A nanobody against the Mor transcription activator domain

Our starting design is a nanobody of 125 residues, modelled against a mostly helical patch on a Mor transcription activator domain-containing protein from Pasteurellaceae. Residues are numbered sequentially along each chain, not by an antibody scheme.

Target sequence: MLSFKEFAYAFQSSVQEAEALGLKGEELSSKALKTFQFKCGGLNLYIPKWKSSHQTSDRDKAIIEEFNGINHTELAKKYGLSVQWIYSILRKSKKKQEKAQNETH

Starting nanobody: EVQLQASGGGFVQPGGSLRLSCAASGYSIRLFPVGWFRQAPGKEREFVSAIQSTPESTTYYADSVKGRFTISRDNSKNTVYLQMNSLRAEDTATYYCAPGLFRGGKFHPESPDYWGQGTQVTVSS

This is the structural model for those sequences.
């Protein structure tokens, strides 16, 4: 069974794959939904209420703090996430860090 | 534990063919796209091919390999393949398969640090 975060990344990939086909507007959303059904059809999905994102943010902060440059797989195992998810968390942190560094002066 | 391990490389004459395999564990090729990259000694790693995780399995190729290489996938084996035909000396490289996502219409791999060792393809007479 996939976690909601894994479903969310599969949905994101579905949208991005539709964009890569050059689709826009309604054609894009329709194709993204069809692709998402292809990836995840037949699975049960619990969609948490929007407020549960605080717990996800705290976990993400812990992952960022524990990352040492080479422990992606260990973090994925420890927190019960896919490695793709760990990469995504760390990439977002790296992008924030680069932006803050550029804005310091 | 996530690994995308390339295999199937070898020594081949110009004009020959090889089929590379990318066996994934801990990474679902049904959910996410996969790409192939290659690196020759002294050169930067370059994009070769990518395949979407859609029913149509839409494919993308670098201009240098278009018409000669074919990427495909088998979700039941969690494996992606690269069929390389009409091989040339300039195709000599270590080949890697990589997890990633599309952004802006292009395949962007995740960090290469953990893709495995790759597989050597050598094209020589």
């Amino acid at each position: 069974m996939l976690s909601f975060k894994e479903f969310a990344y599969a949905f994101q990939s579905s949208v991005q794959e539709a964009e890569a086909l050059g689709l826009k507007g309604e054609e894009l959303s329709s194709k993204a939904l069809k692709t998402f059904q292809f990836k995840c059809g037949g699975l049960n999905l619990y969609i948490p209420k929007w407020k549960s994102s605080h717990q996800t943010s705290d976990r993400d902060k812990a992952i960022i703090e524990e990352f040492n440059g080479i422990n992606h797989t260990e973090l994925a195992k420890k927190y019960g996430l896919s490695v793709q998810w760990i990469y995504s968390i760390l990439r977002k942190s790296k992008k924030k860090q680069e932006k803050a560094q550029n804005e310091t002066h | 534990e996530v690994q995308l391990q390339a295999s199937g490389g070898g020594f081949v004459q110009p004009g020959g063919s090889l089929r590379l395999s990318c066996a994934a564990s801990g990474y679902s090729i049904r959910l996410f796209p996969v790409g192939w990259f290659r690196q020759a000694p002294g050169k930067e790693r370059e994009f070769v091919s990518a395949i979407q995780s859609t029913p149509e399995s839409t494919t993308y190729y670098a201009d240098s390999v278009k018409g000669r290489f074919t990427i495909s996938r088998d979700n039941s084996k969690n494996t992606v393949y690269l069929q390389m035909n009409s091989l040339r000396a300039e195709d000599t490289a270590t080949y890697y398969c990589a997890p990633g996502l599309f952004r802006g219409g292009k395949f962007h791999p995740e960090s290469p640090d953990y893709w495995g060792q790759g597989t050597q393809v050598t094209v020589s007479s």

All three binding loops take part. In CDR1, R30 and L31 hydrogen-bond to the target around K39, L31 also rests on target L2, and F32 lies against target Y9, A10 and S13. CDR2 gathers around target E17, with P55 on target F38 and E56 forming a salt bridge to target K31. In CDR3, L101 touches target S13, and F102 covers target Q16, E17 and A20.

Every structure and every shift in binding that follows is a computed prediction, with no measurement behind it. Each candidate is built from, and compared with, the best design so far, which we call the parent sequence.

1. L101R is expected to enhance affinity. The leucine in CDR3 packs on target S13, whereas arginine hydrogen-bonds to target Q12 and lies against Q16. This stretch of helix is polar, so a long side chain with a hydrogen-bonding tip plausibly suits it better than plain hydrocarbon. The change is carried forward.

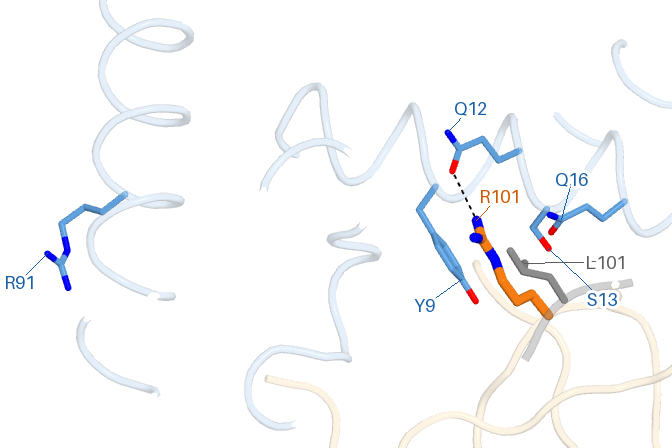
L101R near target Q12, S13 and Q16, with the old side chain in gray, the new one in orange and target residues in blue. These views use one predicted model apiece and draw its polar contacts as dashes; only those that persist from model to model count as bonds in the text.

2. With S53A/P55E, the modelled interface improves. In CDR2, position 53 keeps its backbone hydrogen bond to target E17 but loses one to K39, and glutamate packs on target F38 as proline did. The contacts do not explain the gain, and neither change is tested alone. Both enter the parent sequence.

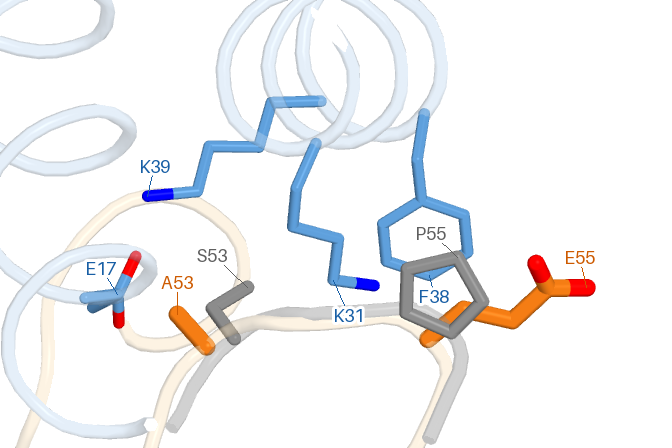
S53A/P55E, shown with target E17, K31, F38 and K39.

3. L31W/F32Y is expected to reduce affinity. Tryptophan keeps the leucine's contacts with target L2 and K39 and spreads onto E6, F7, A10, C40 and L43. Tyrosine gains a hydrogen bond to the target backbone at E6 but leaves S13. Broader contact is no guarantee of a better fit; the added bulk may strain CDR1, though we cannot single out either change. We keep the parent sequence.

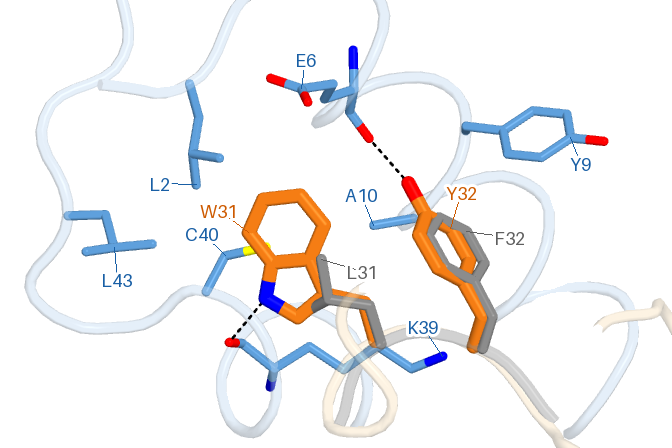
L31W/F32Y among target L2, E6, Y9, A10, K39, C40 and L43.

4. For A53E/E55F, predicted binding is sharply reduced. The model finds no dependable placement for the nanobody, so there are no new contacts to read. In the parent sequence, the backbone of A53 bonds to target E17, and a glutamate here could crowd or repel that acid. Phenylalanine at 55, beside target F38, may also contribute. The pair is dropped.

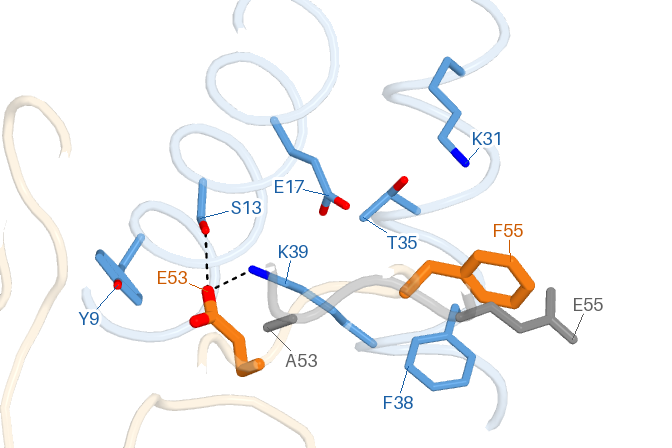
A53E/E55F, with target E17, F38, K39 and nearby residues.

5. L31T is predicted to be very harmful, leaving the position of the nanobody uncertain. The leucine packs against target L2 and K39 while its backbone bonds to K39. Threonine is shorter, more polar and branched next to the backbone, so it probably cannot reproduce that packing. Leucine stays.

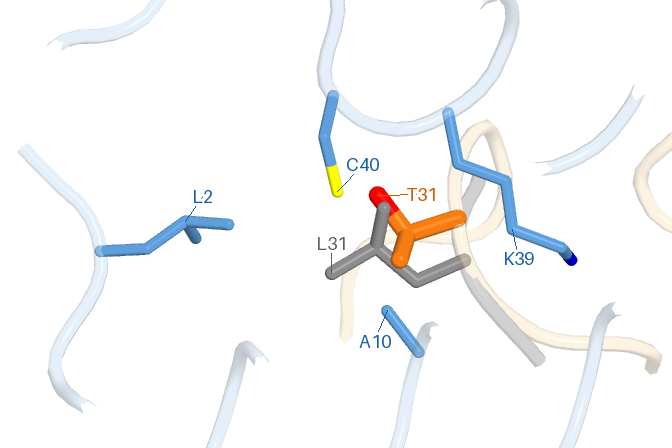
L31T beside target L2, A10, K39 and C40.

6. With Q52K/E55P, the modelled interface deteriorates badly, and no reliable complex emerges. The glutamine packs on target E17 and hydrogen-bonds to its backbone. Proline already sat on target F38 in the starting design, so suspicion leans toward the lysine, though the pair cannot prove it. A positive charge near an acid is not automatically useful, and neither change is kept.

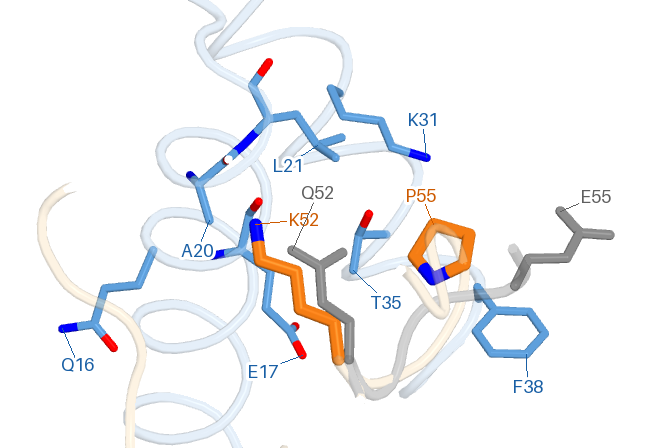
Q52K/E55P laid onto the earlier design's pose, near target E17, A20, L21 and F38.

7. L31P is expected to reduce affinity greatly, and the model cannot settle on a binding mode. Proline lacks the leucine's reach toward target L2. It also has no backbone NH and restricts the loop, which could disturb the main-chain hydrogen bond to target K39. The parent sequence stands.

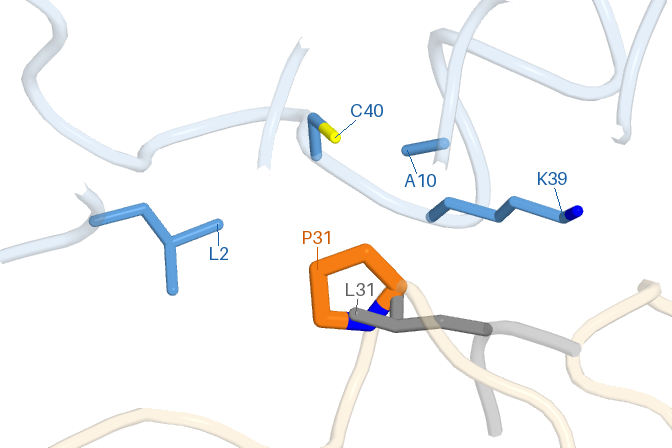
L31P with target L2, A10, K39 and C40.

8. A53Q/T54I leaves predicted binding much reduced, with no trustworthy docking. In the parent sequence, A53 bonds through its backbone to target E17, and T54 packs against target E17 and T35. Both replacements are larger and isoleucine removes a hydroxyl, so crowding or lost polarity could be responsible. We discard both.

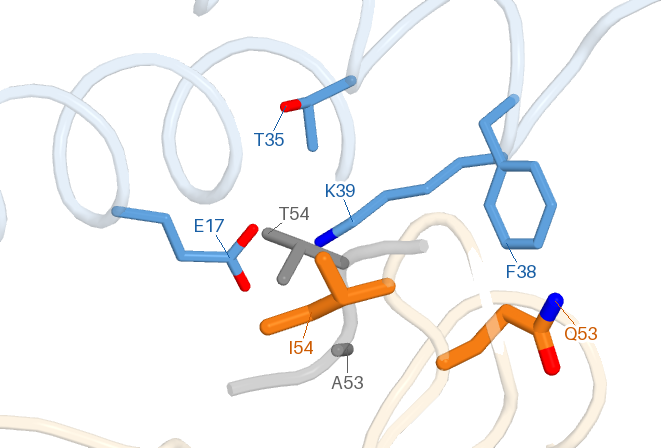
A53Q/T54I near target E17, T35, F38 and K39.

9. L31F/T54I is predicted to be strongly harmful. A rigid ring replaces the leucine on target L2 and K39, isoleucine replaces the threonine on target E17 and T35, and the resulting arrangement is too uncertain to interpret. Since T54I also appears in candidate 8, we cannot pin this on phenylalanine. The parent sequence is retained.

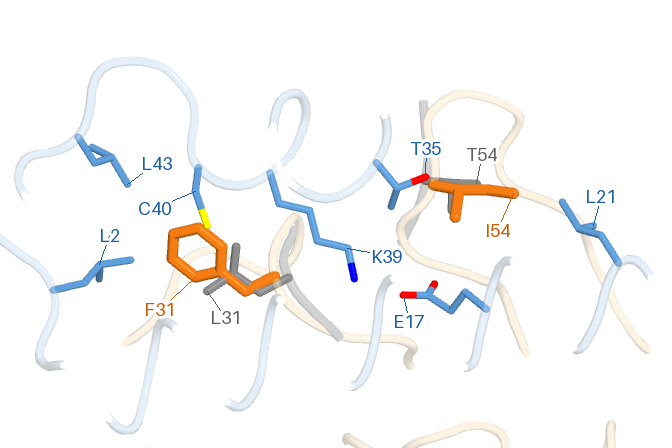
L31F/T54I, with target L2, E17, T35, K39 and their neighbours.

10. F102H makes the modelled interface deteriorate severely, to the point that no convincing pose remains. This CDR3 phenylalanine lies across target Q16, E17 and A20. Histidine is still a ring, but a smaller and more polar one, and is probably a poor cover for the alanine methyl and the hydrocarbon stems beside it. Phenylalanine stays.

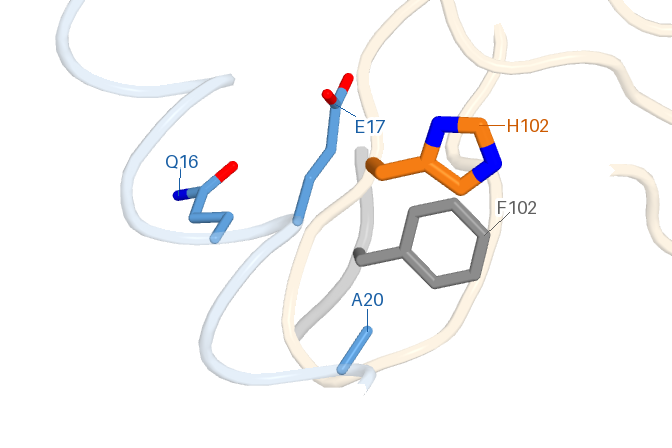
F102H against target Q16, E17 and A20.

11. With L31D, predicted binding is again heavily reduced, and the nanobody has no well-defined placement. We might imagine aspartate pairing with target K39, but the leucine's contacts there are packing and a backbone bond. A short, charged group likely gives up the packing and is costly to bury near target L2. The change is set aside.

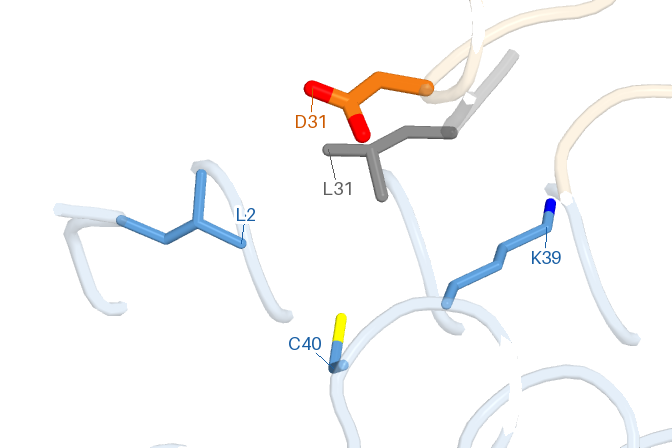
L31D laid onto the earlier design's pose, beside target L2, K39 and C40.

12. F32L leaves predicted binding essentially unchanged. Phenylalanine touches target Y9, A10 and S13, while leucine keeps only Y9. This suggests that Y9 is the partner that matters for this CDR1 position, and that packing on it does not require a ring. With no clear gain, the parent sequence keeps phenylalanine.

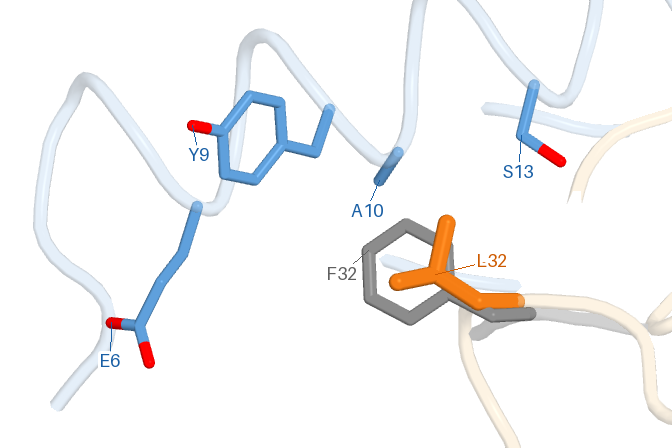
F32L with target E6, Y9, A10 and S13.

13. L31A/T54I is expected to reduce affinity substantially, and the model offers no credible complex. Alanine removes most of the side chain that packs on target L2 and K39, while isoleucine again displaces the threonine at target E17 and T35. Either could be enough, and neither is carried forward.

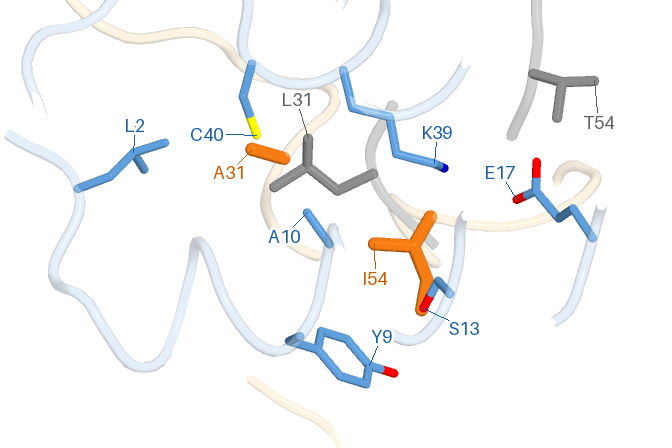
L31A/T54I, shown with target L2, E17, K39 and surrounding residues.

14. S28P/Q52M is predicted to be helpful. Methionine gives up the glutamine's hydrogen bond to target E17 but packs across E17, A20 and L21, a largely nonpolar surface suited to a flexible, uncharged side chain. Proline just grazes target L2, where serine had no lasting contact, and may stiffen CDR1. Elsewhere, binder L31 loses its backbone bond to target K39, and binder F102 leaves target Q16. The methionine packing is the more visible explanation, but the credit belongs to the pair, and both join the parent sequence.

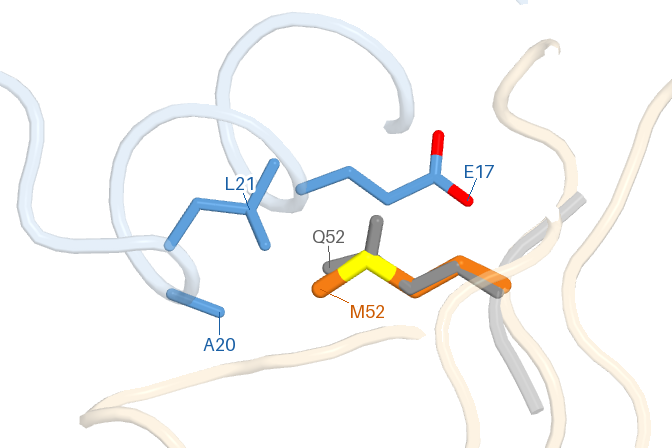
Q52M beside target E17, A20 and L21.

15. With T54S/E110L, the modelled interface deteriorates markedly. Serine still touches target T35 and makes a backbone hydrogen bond to E17, but no longer packs on E17 as threonine does. In CDR3, leucine swaps the glutamate's hydrogen bond to target Y9 for simple packing. Either loss may matter, although such modest differences hardly explain the size of the drop. Both are rejected.

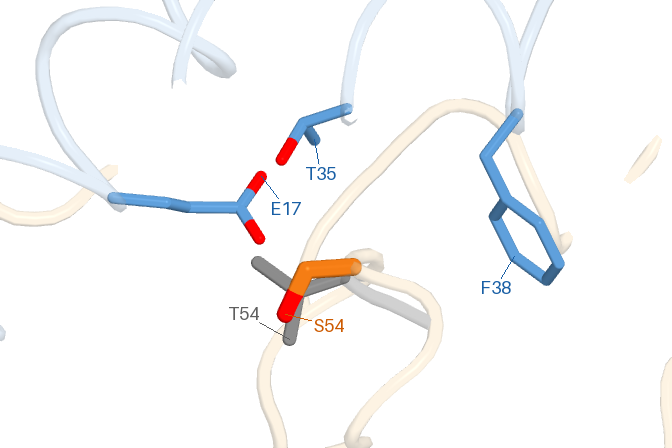
T54S with target E17, T35 and F38.

16. Y27G/F32H is expected to enhance affinity. Glycine gives up the tyrosine's packing on target E6. Histidine packs on target Y9, as phenylalanine does, and adds a hydrogen bond to it, while binder E110 loses its own bond to that tyrosine. A polar ring may be a better partner for Y9, though glycine could also help by letting CDR1 relax. We carry both forward.

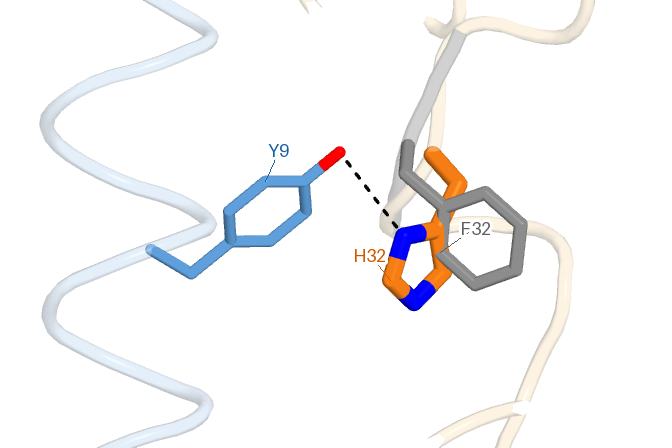
F32H against target Y9.

17. For E56I/R101K, predicted binding is greatly reduced. Lysine preserves the arginine's packing on target Y9 and Q16 and its hydrogen bond to Q12. Isoleucine, however, loses the glutamate's salt bridge to target K31 and finds no stable contact in its place. That lost charge pair is the likelier cause, though it is not isolated here. The parent sequence is unchanged.

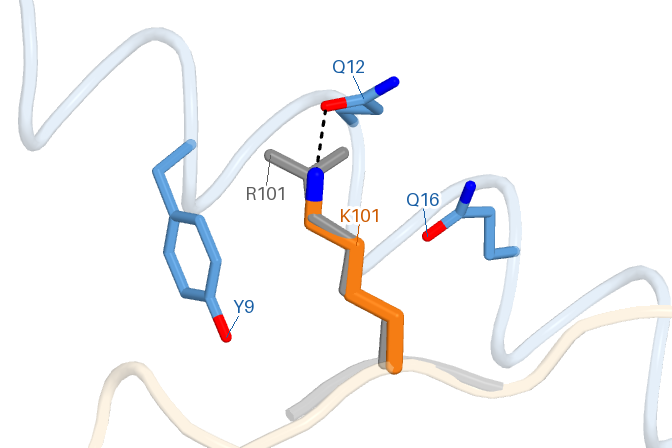
R101K near target Y9, Q12 and Q16.

18. T54Y/E56T is predicted to be highly harmful. Tyrosine trades the threonine's packing on target E17 for a backbone bond, and spreads over target K31, K34, T35 and F38. Threonine at 56 loses the salt bridge to target K31. Binder E55 takes over that bridge but leaves target F38. The bulky ring and the missing acid apparently rearrange CDR2 in a way the new contacts cannot repay, and neither is kept.

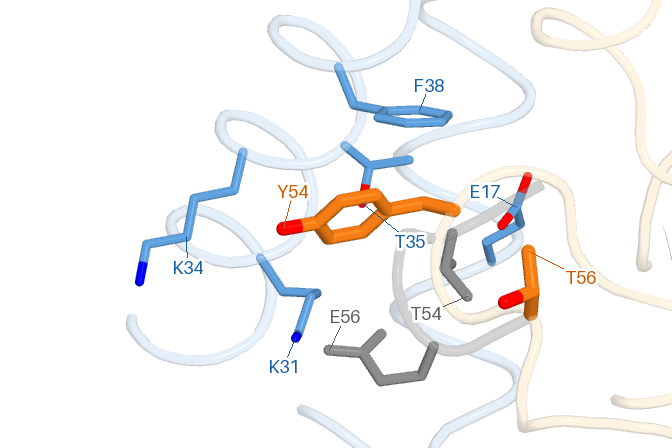
T54Y/E56T with target E17, K31, K34, T35 and F38, the old binder laid onto the new pose.

The best design overall is candidate 16, carrying Y27G/S28P/F32H/Q52M/S53A/P55E/L101R. Its predicted binding is greatly improved over the start, and its modelled interface is of moderate confidence.

Final nanobody: EVQLQASGGGFVQPGGSLRLSCAASGGPIRLHPVGWFRQAPGKEREFVSAIMATEESTTYYADSVKGRFTISRDNSKNTVYLQMNSLRAEDTATYYCAPGRFRGGKFHPESPDYWGQGTQVTVSS

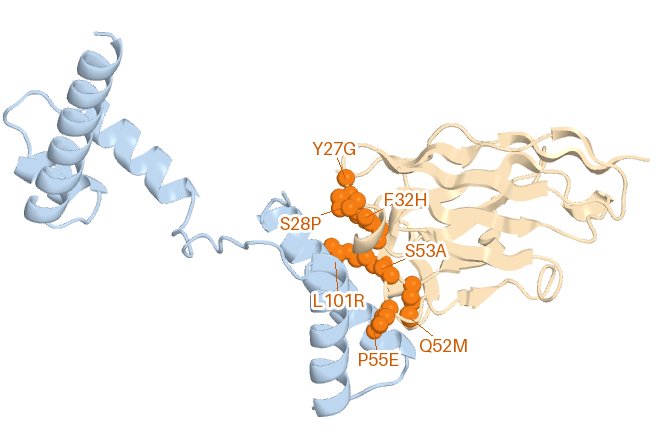
The whole final complex, with the target in pale blue, the binder in pale orange and side chains that differ from the start as orange spheres.

So what does this target want? In CDR1, the predictions favor leucine at 31, packed on target L2, Y9 and K39, with R30 bonding to the target backbone alongside. Position 32 is more tolerant, and the best design uses histidine to both pack on and hydrogen-bond to target Y9. In CDR3, they favor a long polar side chain at 101, such as arginine reaching target Q12, and phenylalanine at 102 over target A20.

In CDR2, the favored combination is methionine at 52 across target E17, A20 and L21, a small residue at 53 with its backbone on E17, threonine at 54 against E17 and T35, and glutamates at 55 and 56, on target F38 and K31 respectively. This advice rests on paired changes, so it is less certain for any one position.

The predictions argue most directly against threonine, proline or aspartate at 31 and histidine at 102. More tentatively, they disfavor lysine at 52, enlarging 53, replacing the threonine at 54, and removing the acid at 56. Nor do they reward large aromatic side chains simply for touching more of the target.